Q: What are the two sequences?

A: The target is an RNA pyrophosphohydrolase from Modestobacter: MTTIERVDRPRPVPTPQPPTGVATTVAPAVFVAVRGWGGRLLLVQRCDSGVWEMPGRRVSIGETAVEAAVRGTAERAGMPVLVTGVVGLFTDPRVLLRDADGVVCQQFAVLFRARSLGGVPRGDGRVTSRAAWVPLADLPGLVVEPYERRWIVEALAQEEAPHLG

The starting binder is a nanobody, numbered sequentially along its chain: EVQLVESGGGLVQAGGSLRLSCVASGISPSTEILAWYRQPPGNERDWVATIFEDIIFLADSVKGRFTVSRDNAKNTLYLQMNSLEPEDTATYYCWDDDNDIWGQGTLVTVSS

A model of the two together, with the target as the first chain:
Amino acid sequence: MTTIERVDRPRPVPTPQPPTGVATTVAPAVFVAVRGWGGRLLLVQRCDSGVWEMPGRRVSIGETAVEAAVRGTAERAGMPVLVTGVVGLFTDPRVLLRDADGVVCQQFAVLFRARSLGGVPRGDGRVTSRAAWVPLADLPGLVVEPYERRWIVEALAQEEAPHLG
Amino acid sequence: EVQLVESGGGLVQAGGSLRLSCVASGISPSTEILAWYRQPPGNERDWVATIFEDIIFLADSVKGRFTVSRDNAKNTLYLQMNSLEPEDTATYYCWDDDNDIWGQGTLVTVSS
Repeated sequence: MTTIERVDRPRPVPTPQPPTGVATTVAPAVFVAVRGWGGRLLLVQRCDSGVWEMPGRRVSIGETAVEAAVRGTAERAGMPVLVTGVVGLFTDPRVLLRDADGVVCQQFAVLFRARSLGGVPRGDGRVTSRAAWVPLADLPGLVVEPYERRWIVEALAQEEAPHLG
Repeated sequence: EVQLVESGGGLVQAGGSLRLSCVASGISPSTEILAWYRQPPGNERDWVATIFEDIIFLADSVKGRFTVSRDNAKNTLYLQMNSLEPEDTATYYCWDDDNDIWGQGTLVTVSS
């Protein structure tokens, strides 16, 4: 079985470099916008780059997208969650990722909306070094994965229709 | 409007027990994500427990000592605290996820 995860990035520059090459596959992934008290957003910090992002994972064979979202948030951030909706689809073919085998993949992301069922945020010590409830006022001071900045804006918007991209 | 009112706090000796209540109005506790948090003096609020559809989540620090229950007829959430330690001293708050509403809190002091 091939485990497809977000690829460890090269030694950091403040903004990660996108992979070069031509995508040979599409990599379905899910991300979760978890809102907590005071409107806080759950974020994780990557071990490899120090960049902050929403918890997420590739969808594994044998699970639904919602199951992947719940599992991914529990593993990356230590947080059980209840998925409550879809923020949007983010499937820009120009966004490329490199998996652990070095394969260049075209991104296919579903961003879910979720509520916390408790827990204390923590990184998994392997992919994520930290997890935290981030007050919205603190977001501008964080180095956030650049393509997720727009996704966060969509997640914070109170629009009923999901983003279709 | 939605209101949460905590009660049952007080002074108790280490090893003792106390039951906190959170009376809810304007919501049905059976359909909400409801939680207990606590704020030790001079510290941030810490998550203690959550209940959703009879599923209970507890912080590691209180597992085996605290339990959560709900009485839907009385719109009340309970926190039963046993084997209390001085480190459990805090103001305890009830929180409703959907409305982001807190109660006023109830103080628990555990003396050695």

Every structure and binding effect here is calculated, and none is measured.

Q: What is the site like?

A: It combines strands and loops. The target's Leu117 meets the binder's Ile33 in CDR1 and Thr50, Phe52 and Phe57 in CDR2, while framework Trp47 lies against the target's Gly118 and Gly119. The target's Trp37 touches framework Tyr37 and Trp102, plus Trp95 and Asp100 in CDR3. Asp97, also in CDR3, forms a salt bridge with the target's Arg115.

Q: What does Phe52→Tyr + Phe57→Leu do to the binder?

A: The predicted effect is strongly negative. Phe52 packs against the target's Leu82 and Leu117, and Phe57 against its Pro80 and Leu117. The candidate docks differently, with Tyr52 on the target's Arg150 and Val153, and Leu57 on its Val153, Leu156 and Ala157.

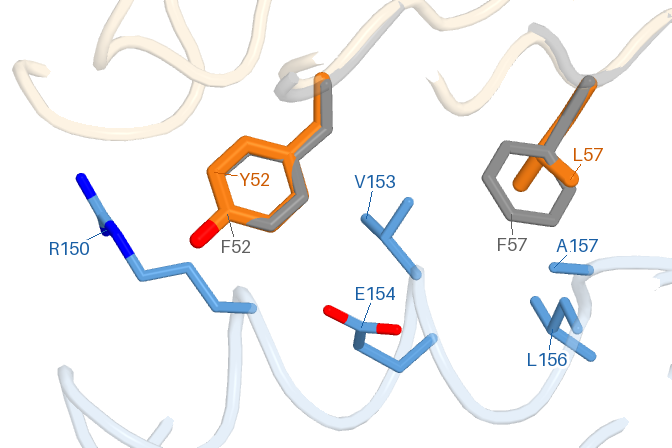
Phe52→Tyr + Phe57→Leu near target Arg150, Val153 and Leu156, with the old binder laid onto the new pose (old side chains gray, new orange, target blue). Only one of the repeated predictions is pictured each time, with dashes for its possible hydrogen bonds; the description keeps to bonds found in a majority of the models.

Q: And Ile33→Val + Phe57→Arg?

A: This is predicted to diminish binding sharply, and no reliable pose emerges. Valine shortens the side chain touching the target's Arg115 and Leu117, while arginine brings charge to a nonpolar contact. Either could be responsible.

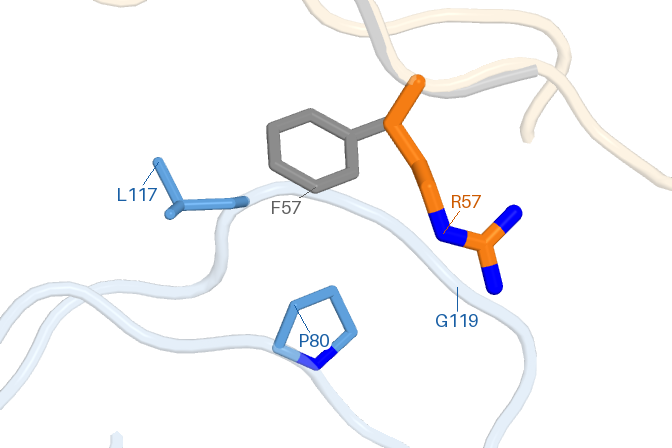
Phe57→Arg by target Pro80 and Leu117, overlaid on the earlier pose.

Q: How does Phe52→Trp + Asp100→Met fare?

A: The calculation heavily disfavors it and leaves its placement uncertain. Tryptophan may crowd the target's Leu82 and Leu117. Asp100 touches the target's Trp37 and hydrogen-bonds to its Gly38 backbone, a bond that methionine's side chain is poorly suited to make.

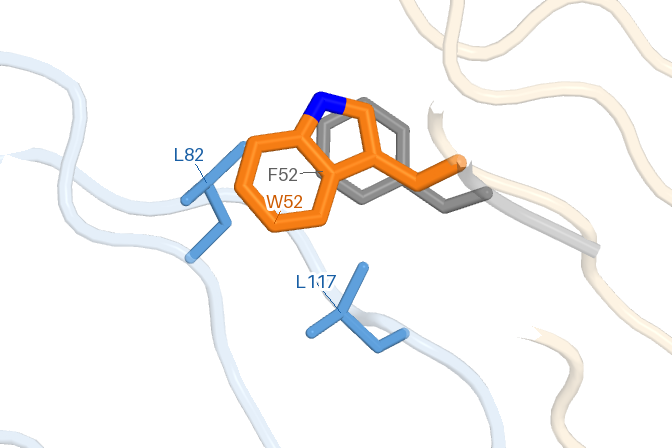
Phe52→Trp beside target Leu82 and Leu117.

Q: What about Thr50→Gly + Phe52→Asn?

A: It is predicted to be very harmful, with no dependable docking. Thr50 both touches the target's Leu117 and hydrogen-bonds to its backbone. Removing that side chain and making position 52 small and polar plausibly strips away much of the leucine's cover.

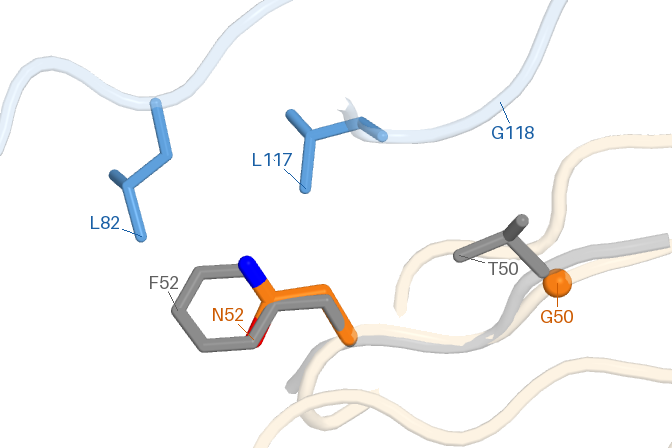
Thr50→Gly + Phe52→Asn around target Leu82 and Leu117, overlaid on the earlier pose.

Q: What happens with Thr50→Ile + Asp97→Asn?

A: Predicted binding diminishes greatly, and the pose is unresolved. Isoleucine keeps threonine's branching but lacks its hydroxyl. Asparagine resembles aspartate but lacks the charge for a salt bridge with the target's Arg115.

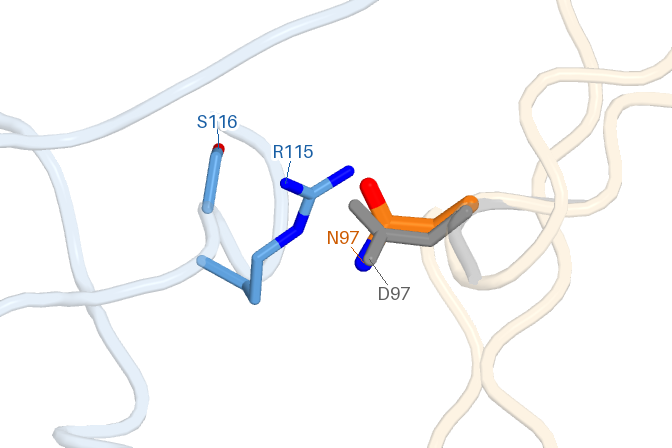
Asp97→Asn near target Arg115 and Ser116, overlaid on the earlier pose.

Q: And Thr50→Met + Asp100→Pro?

A: The effect is predicted to be severely negative, without a trustworthy complex. Both substitutions remove polar side chains from positions that bond to the target's backbone, at Leu117 and Gly38. Proline may also distort CDR3.

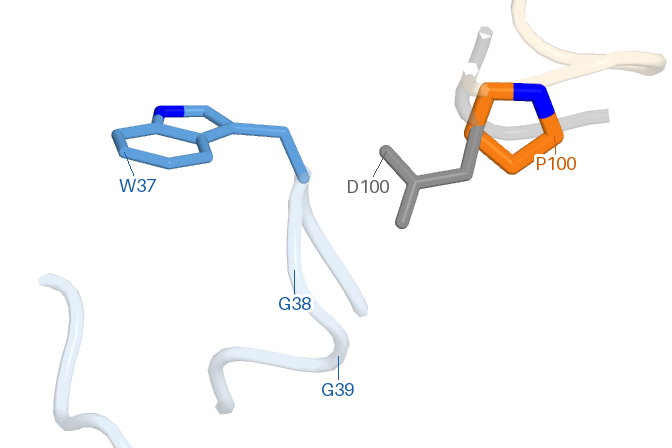
Asp100→Pro near target Trp37 and Gly38, overlaid on the earlier pose.

Q: How about Thr50→Val + Asp97→Lys?

A: It is strongly disfavored by the calculation, which settles on no clear arrangement. Valine swaps threonine's hydroxyl for a methyl, and lysine puts positive charge where the target's Arg115 would probably repel it.

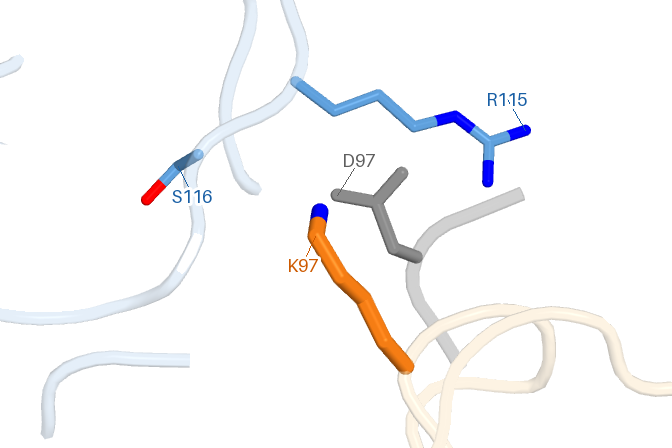
Asp97→Lys beside target Arg115 and Ser116.

Q: What comes of Phe52→Leu + Asp100→Gly?

A: The pair is predicted to be highly harmful, and its position is unclear. Leucine stays hydrophobic but offers the target's Leu82 and Leu117 no flat ring. Glycine leaves no side chain for its Trp37 or Gly38.

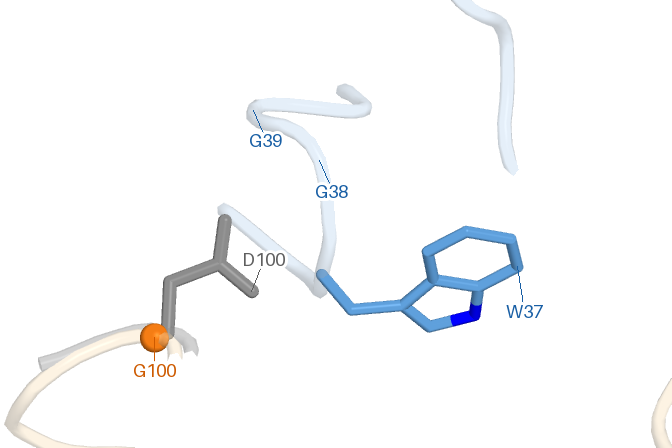
Asp100→Gly near target Trp37 and Gly38, overlaid on the earlier pose.

Q: What does Glu32→Tyr + Phe52→Tyr do?

A: It is predicted to boost binding, and becomes the working design. Tyr52 keeps phenylalanine's contacts with the target's Leu82 and Leu117. Position 32 in CDR1 has no consistent contact before or after, so the contacts don't explain the gain. Since Tyr52 is accommodated here, Leu57 is the likelier cause of the first candidate's shift.

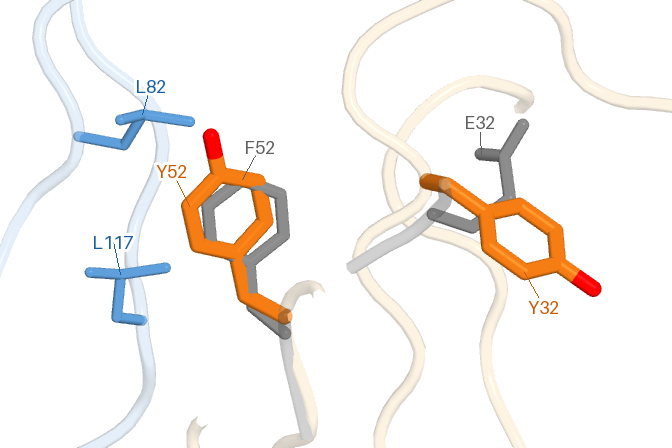
Glu32→Tyr + Phe52→Tyr, with target Leu82 and Leu117.

Q: From there, what about Ile55→Met + Asp97→Glu?

A: The predicted effect is negative. Neither residue at CDR2 position 55 steadily touches the target. The longer Glu97 still touches the target's Arg115 and reaches Ser116, hydrogen-bonding to its backbone, but the salt bridge is lost. Charge alone seems insufficient without the right reach.

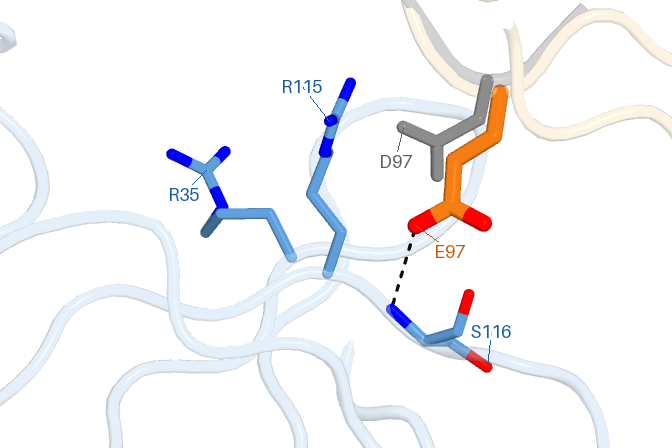
Asp97→Glu among target Arg35, Arg115 and Ser116.

Q: And Tyr52→Pro + Asp100→Asn?

A: This is predicted to diminish binding drastically, leaving the docking in doubt. Proline removes the aromatic ring from the target's Leu82 and Leu117 and may strain CDR2. Asparagine could still bond to the target's Gly38, but its own effect cannot be separated.

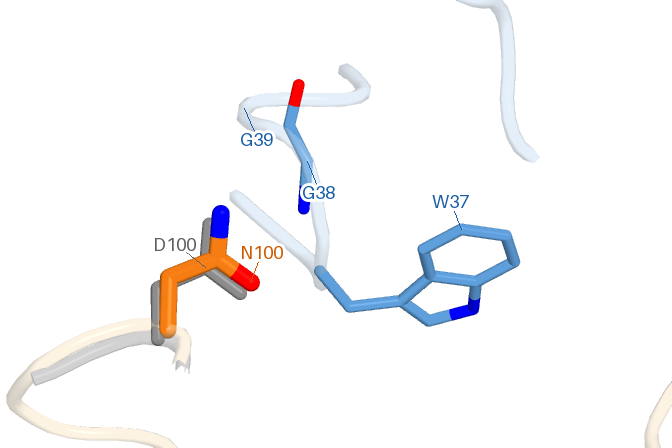
Asp100→Asn near target Trp37 and Gly38, overlaid on the earlier pose.

Q: How does Ser30→Glu + Asp97→Glu fare?

A: The calculation disfavors it by a wide margin. Glu97 again trades the salt bridge for a bond to the target's Ser116 backbone, and its own backbone now bonds to the target's Arg115. Position 30 in CDR1 makes no lasting contact either way, so the size of the drop is unexplained.

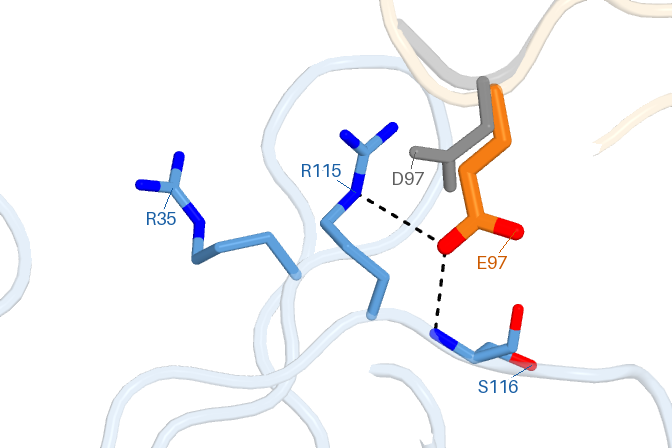
Asp97→Glu with target Arg35, Arg115 and Ser116.

Q: What about Tyr52→Trp + Asp97→Ser?

A: It is predicted to be very harmful, and no credible pose results. The larger ring may fit poorly against the target's Leu82 and Leu117, and neutral serine cannot form a salt bridge with its Arg115.

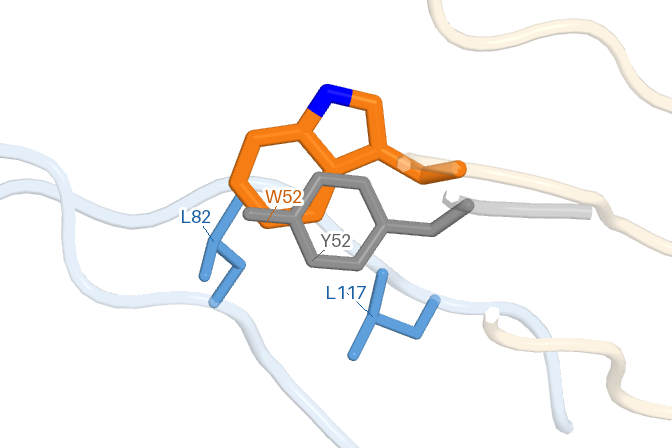
Tyr52→Trp by target Leu82 and Leu117, overlaid on the earlier pose.

Q: And Tyr52→Trp + Asp98→Tyr?

A: The predicted effect is strongly negative, with uncertain placement. In the working design, Asp98 of CDR3 also forms a salt bridge with the target's Arg115, which tyrosine cannot do. Trp52 has now accompanied large losses with three different partners, suggesting that its bulk is a problem.

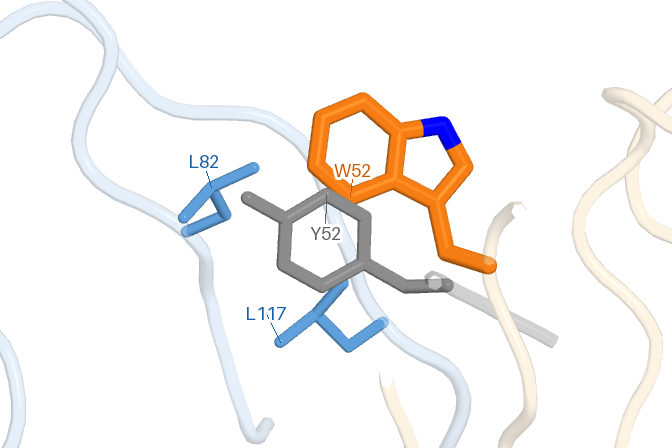
Tyr52→Trp beside target Leu82 and Leu117.

Q: What happens with Phe57→Ile + Asp97→Asn?

A: Binding is predicted to diminish steeply, and the complex is poorly defined. Isoleucine takes the flat ring away from the target's Pro80 and Leu117, while asparagine removes a charge facing its Arg115.

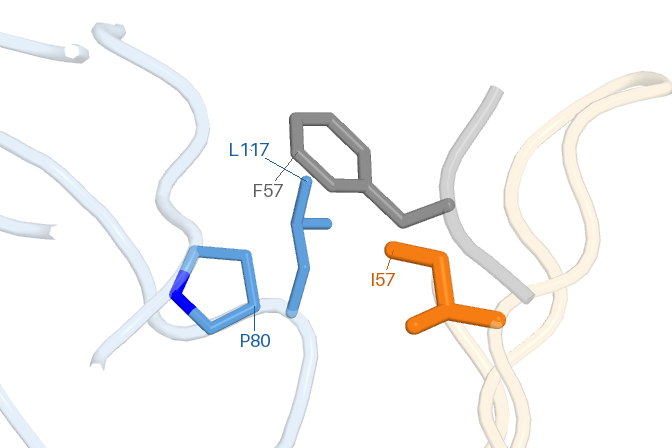
Phe57→Ile beside target Pro80 and Leu117.

Q: How about Phe57→Trp + Trp95→Met?

A: It is heavily disfavored by the calculation, with no convincing pose. Tryptophan may be too large against the target's Pro80 and Leu117. Methionine replaces a broad ring resting on the target's Gly36 and Trp37 with a thin, flexible chain.

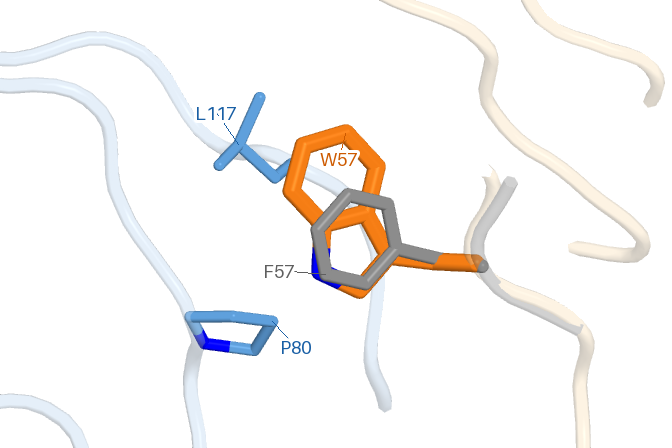
Phe57→Trp by target Pro80 and Leu117, overlaid on the earlier pose.

Q: What does Thr31→Phe + Phe57→Tyr do?

A: It is predicted to be helpful, and becomes the working design. Thr31 in CDR1 has no regular contact, whereas Phe31 reaches the target's Leu82, Thr84 and Arg115. Tyr57 retains the contacts with the target's Pro80 and Leu117. The added packing is a plausible source of the gain, though neither substitution is tested alone.

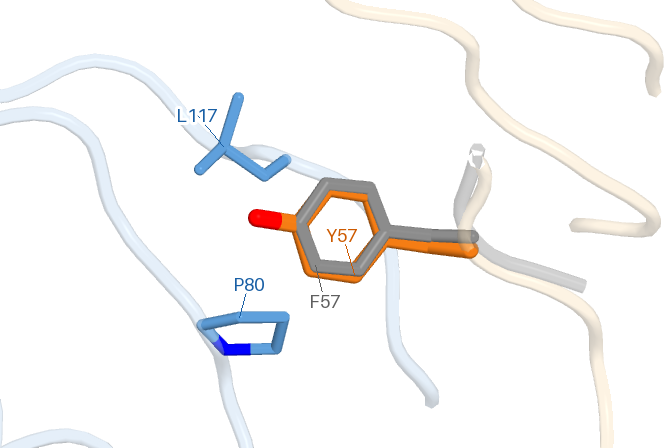
Phe57→Tyr beside target Pro80 and Leu117.

Q: And Tyr57→Gly + Asp97→Tyr?

A: The predicted effect is severely negative, and the pose is unreliable. Glycine removes the ring covering the target's Pro80 and Leu117, and tyrosine replaces the salt bridge to its Arg115 with uncharged bulk.

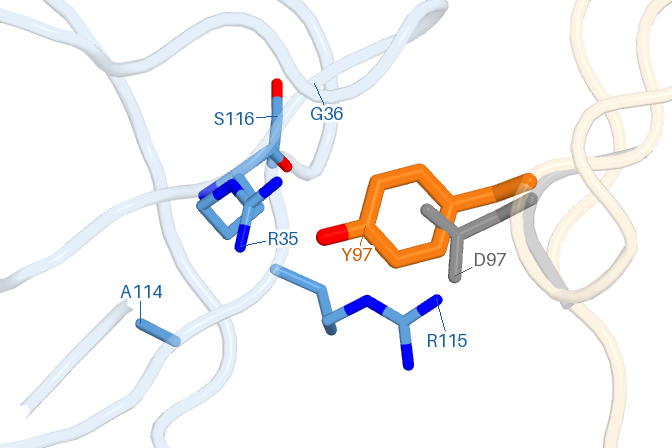
Tyr97 from Asp97→Tyr near target Arg115 and Ser116, overlaid on the earlier pose.

Q: Which design comes out best?

A: The one carrying Thr31→Phe + Glu32→Tyr + Phe52→Tyr + Phe57→Tyr, which the calculation strongly favors over the start, with a confidently modelled interface: EVQLVESGGGLVQAGGSLRLSCVASGISPSFYILAWYRQPPGNERDWVATIYEDIIYLADSVKGRFTVSRDNAKNTLYLQMNSLEPEDTATYYCWDDDNDIWGQGTLVTVSS

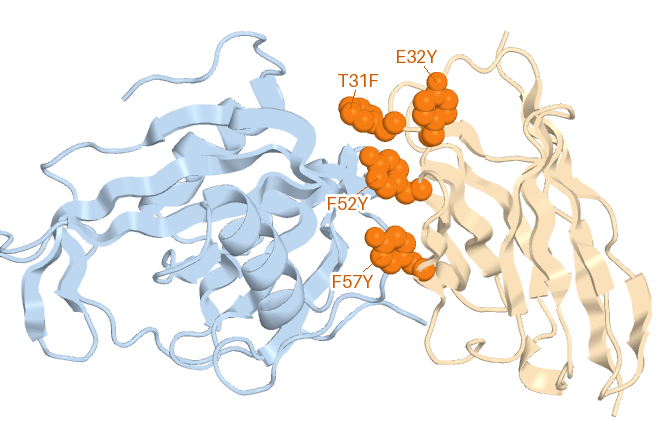
The whole final complex, with the target pale blue, the binder pale orange and side chains that differ from the start as orange spheres.

Q: What does this target want from a binder?

A: The predictions favor single aromatic rings at binder positions 52 and 57, both tyrosine in the best design, over the target's Pro80, Leu82 and Leu117. Phe31 extends that packing to the target's Thr84 and Arg115, while Tyr32 comes along without an evident contact.

They also favor keeping short polar side chains: Asp97 for the salt bridge to the target's Arg115, and Thr50 and Asp100 for bonds to its backbone at Leu117 and Gly38. The binder's Tyr37, Trp95 and Trp102 surround the target's Trp37, with Ile33 and Trp47 covering the stretch from its Arg115 to Gly119.

The predictions argue against tryptophan or nonaromatic residues at 52 and 57, and against replacing Thr50, Asp97 or Asp100, even Asp97 with glutamate. Because every candidate changes two residues, these preferences are inferred from recurring patterns.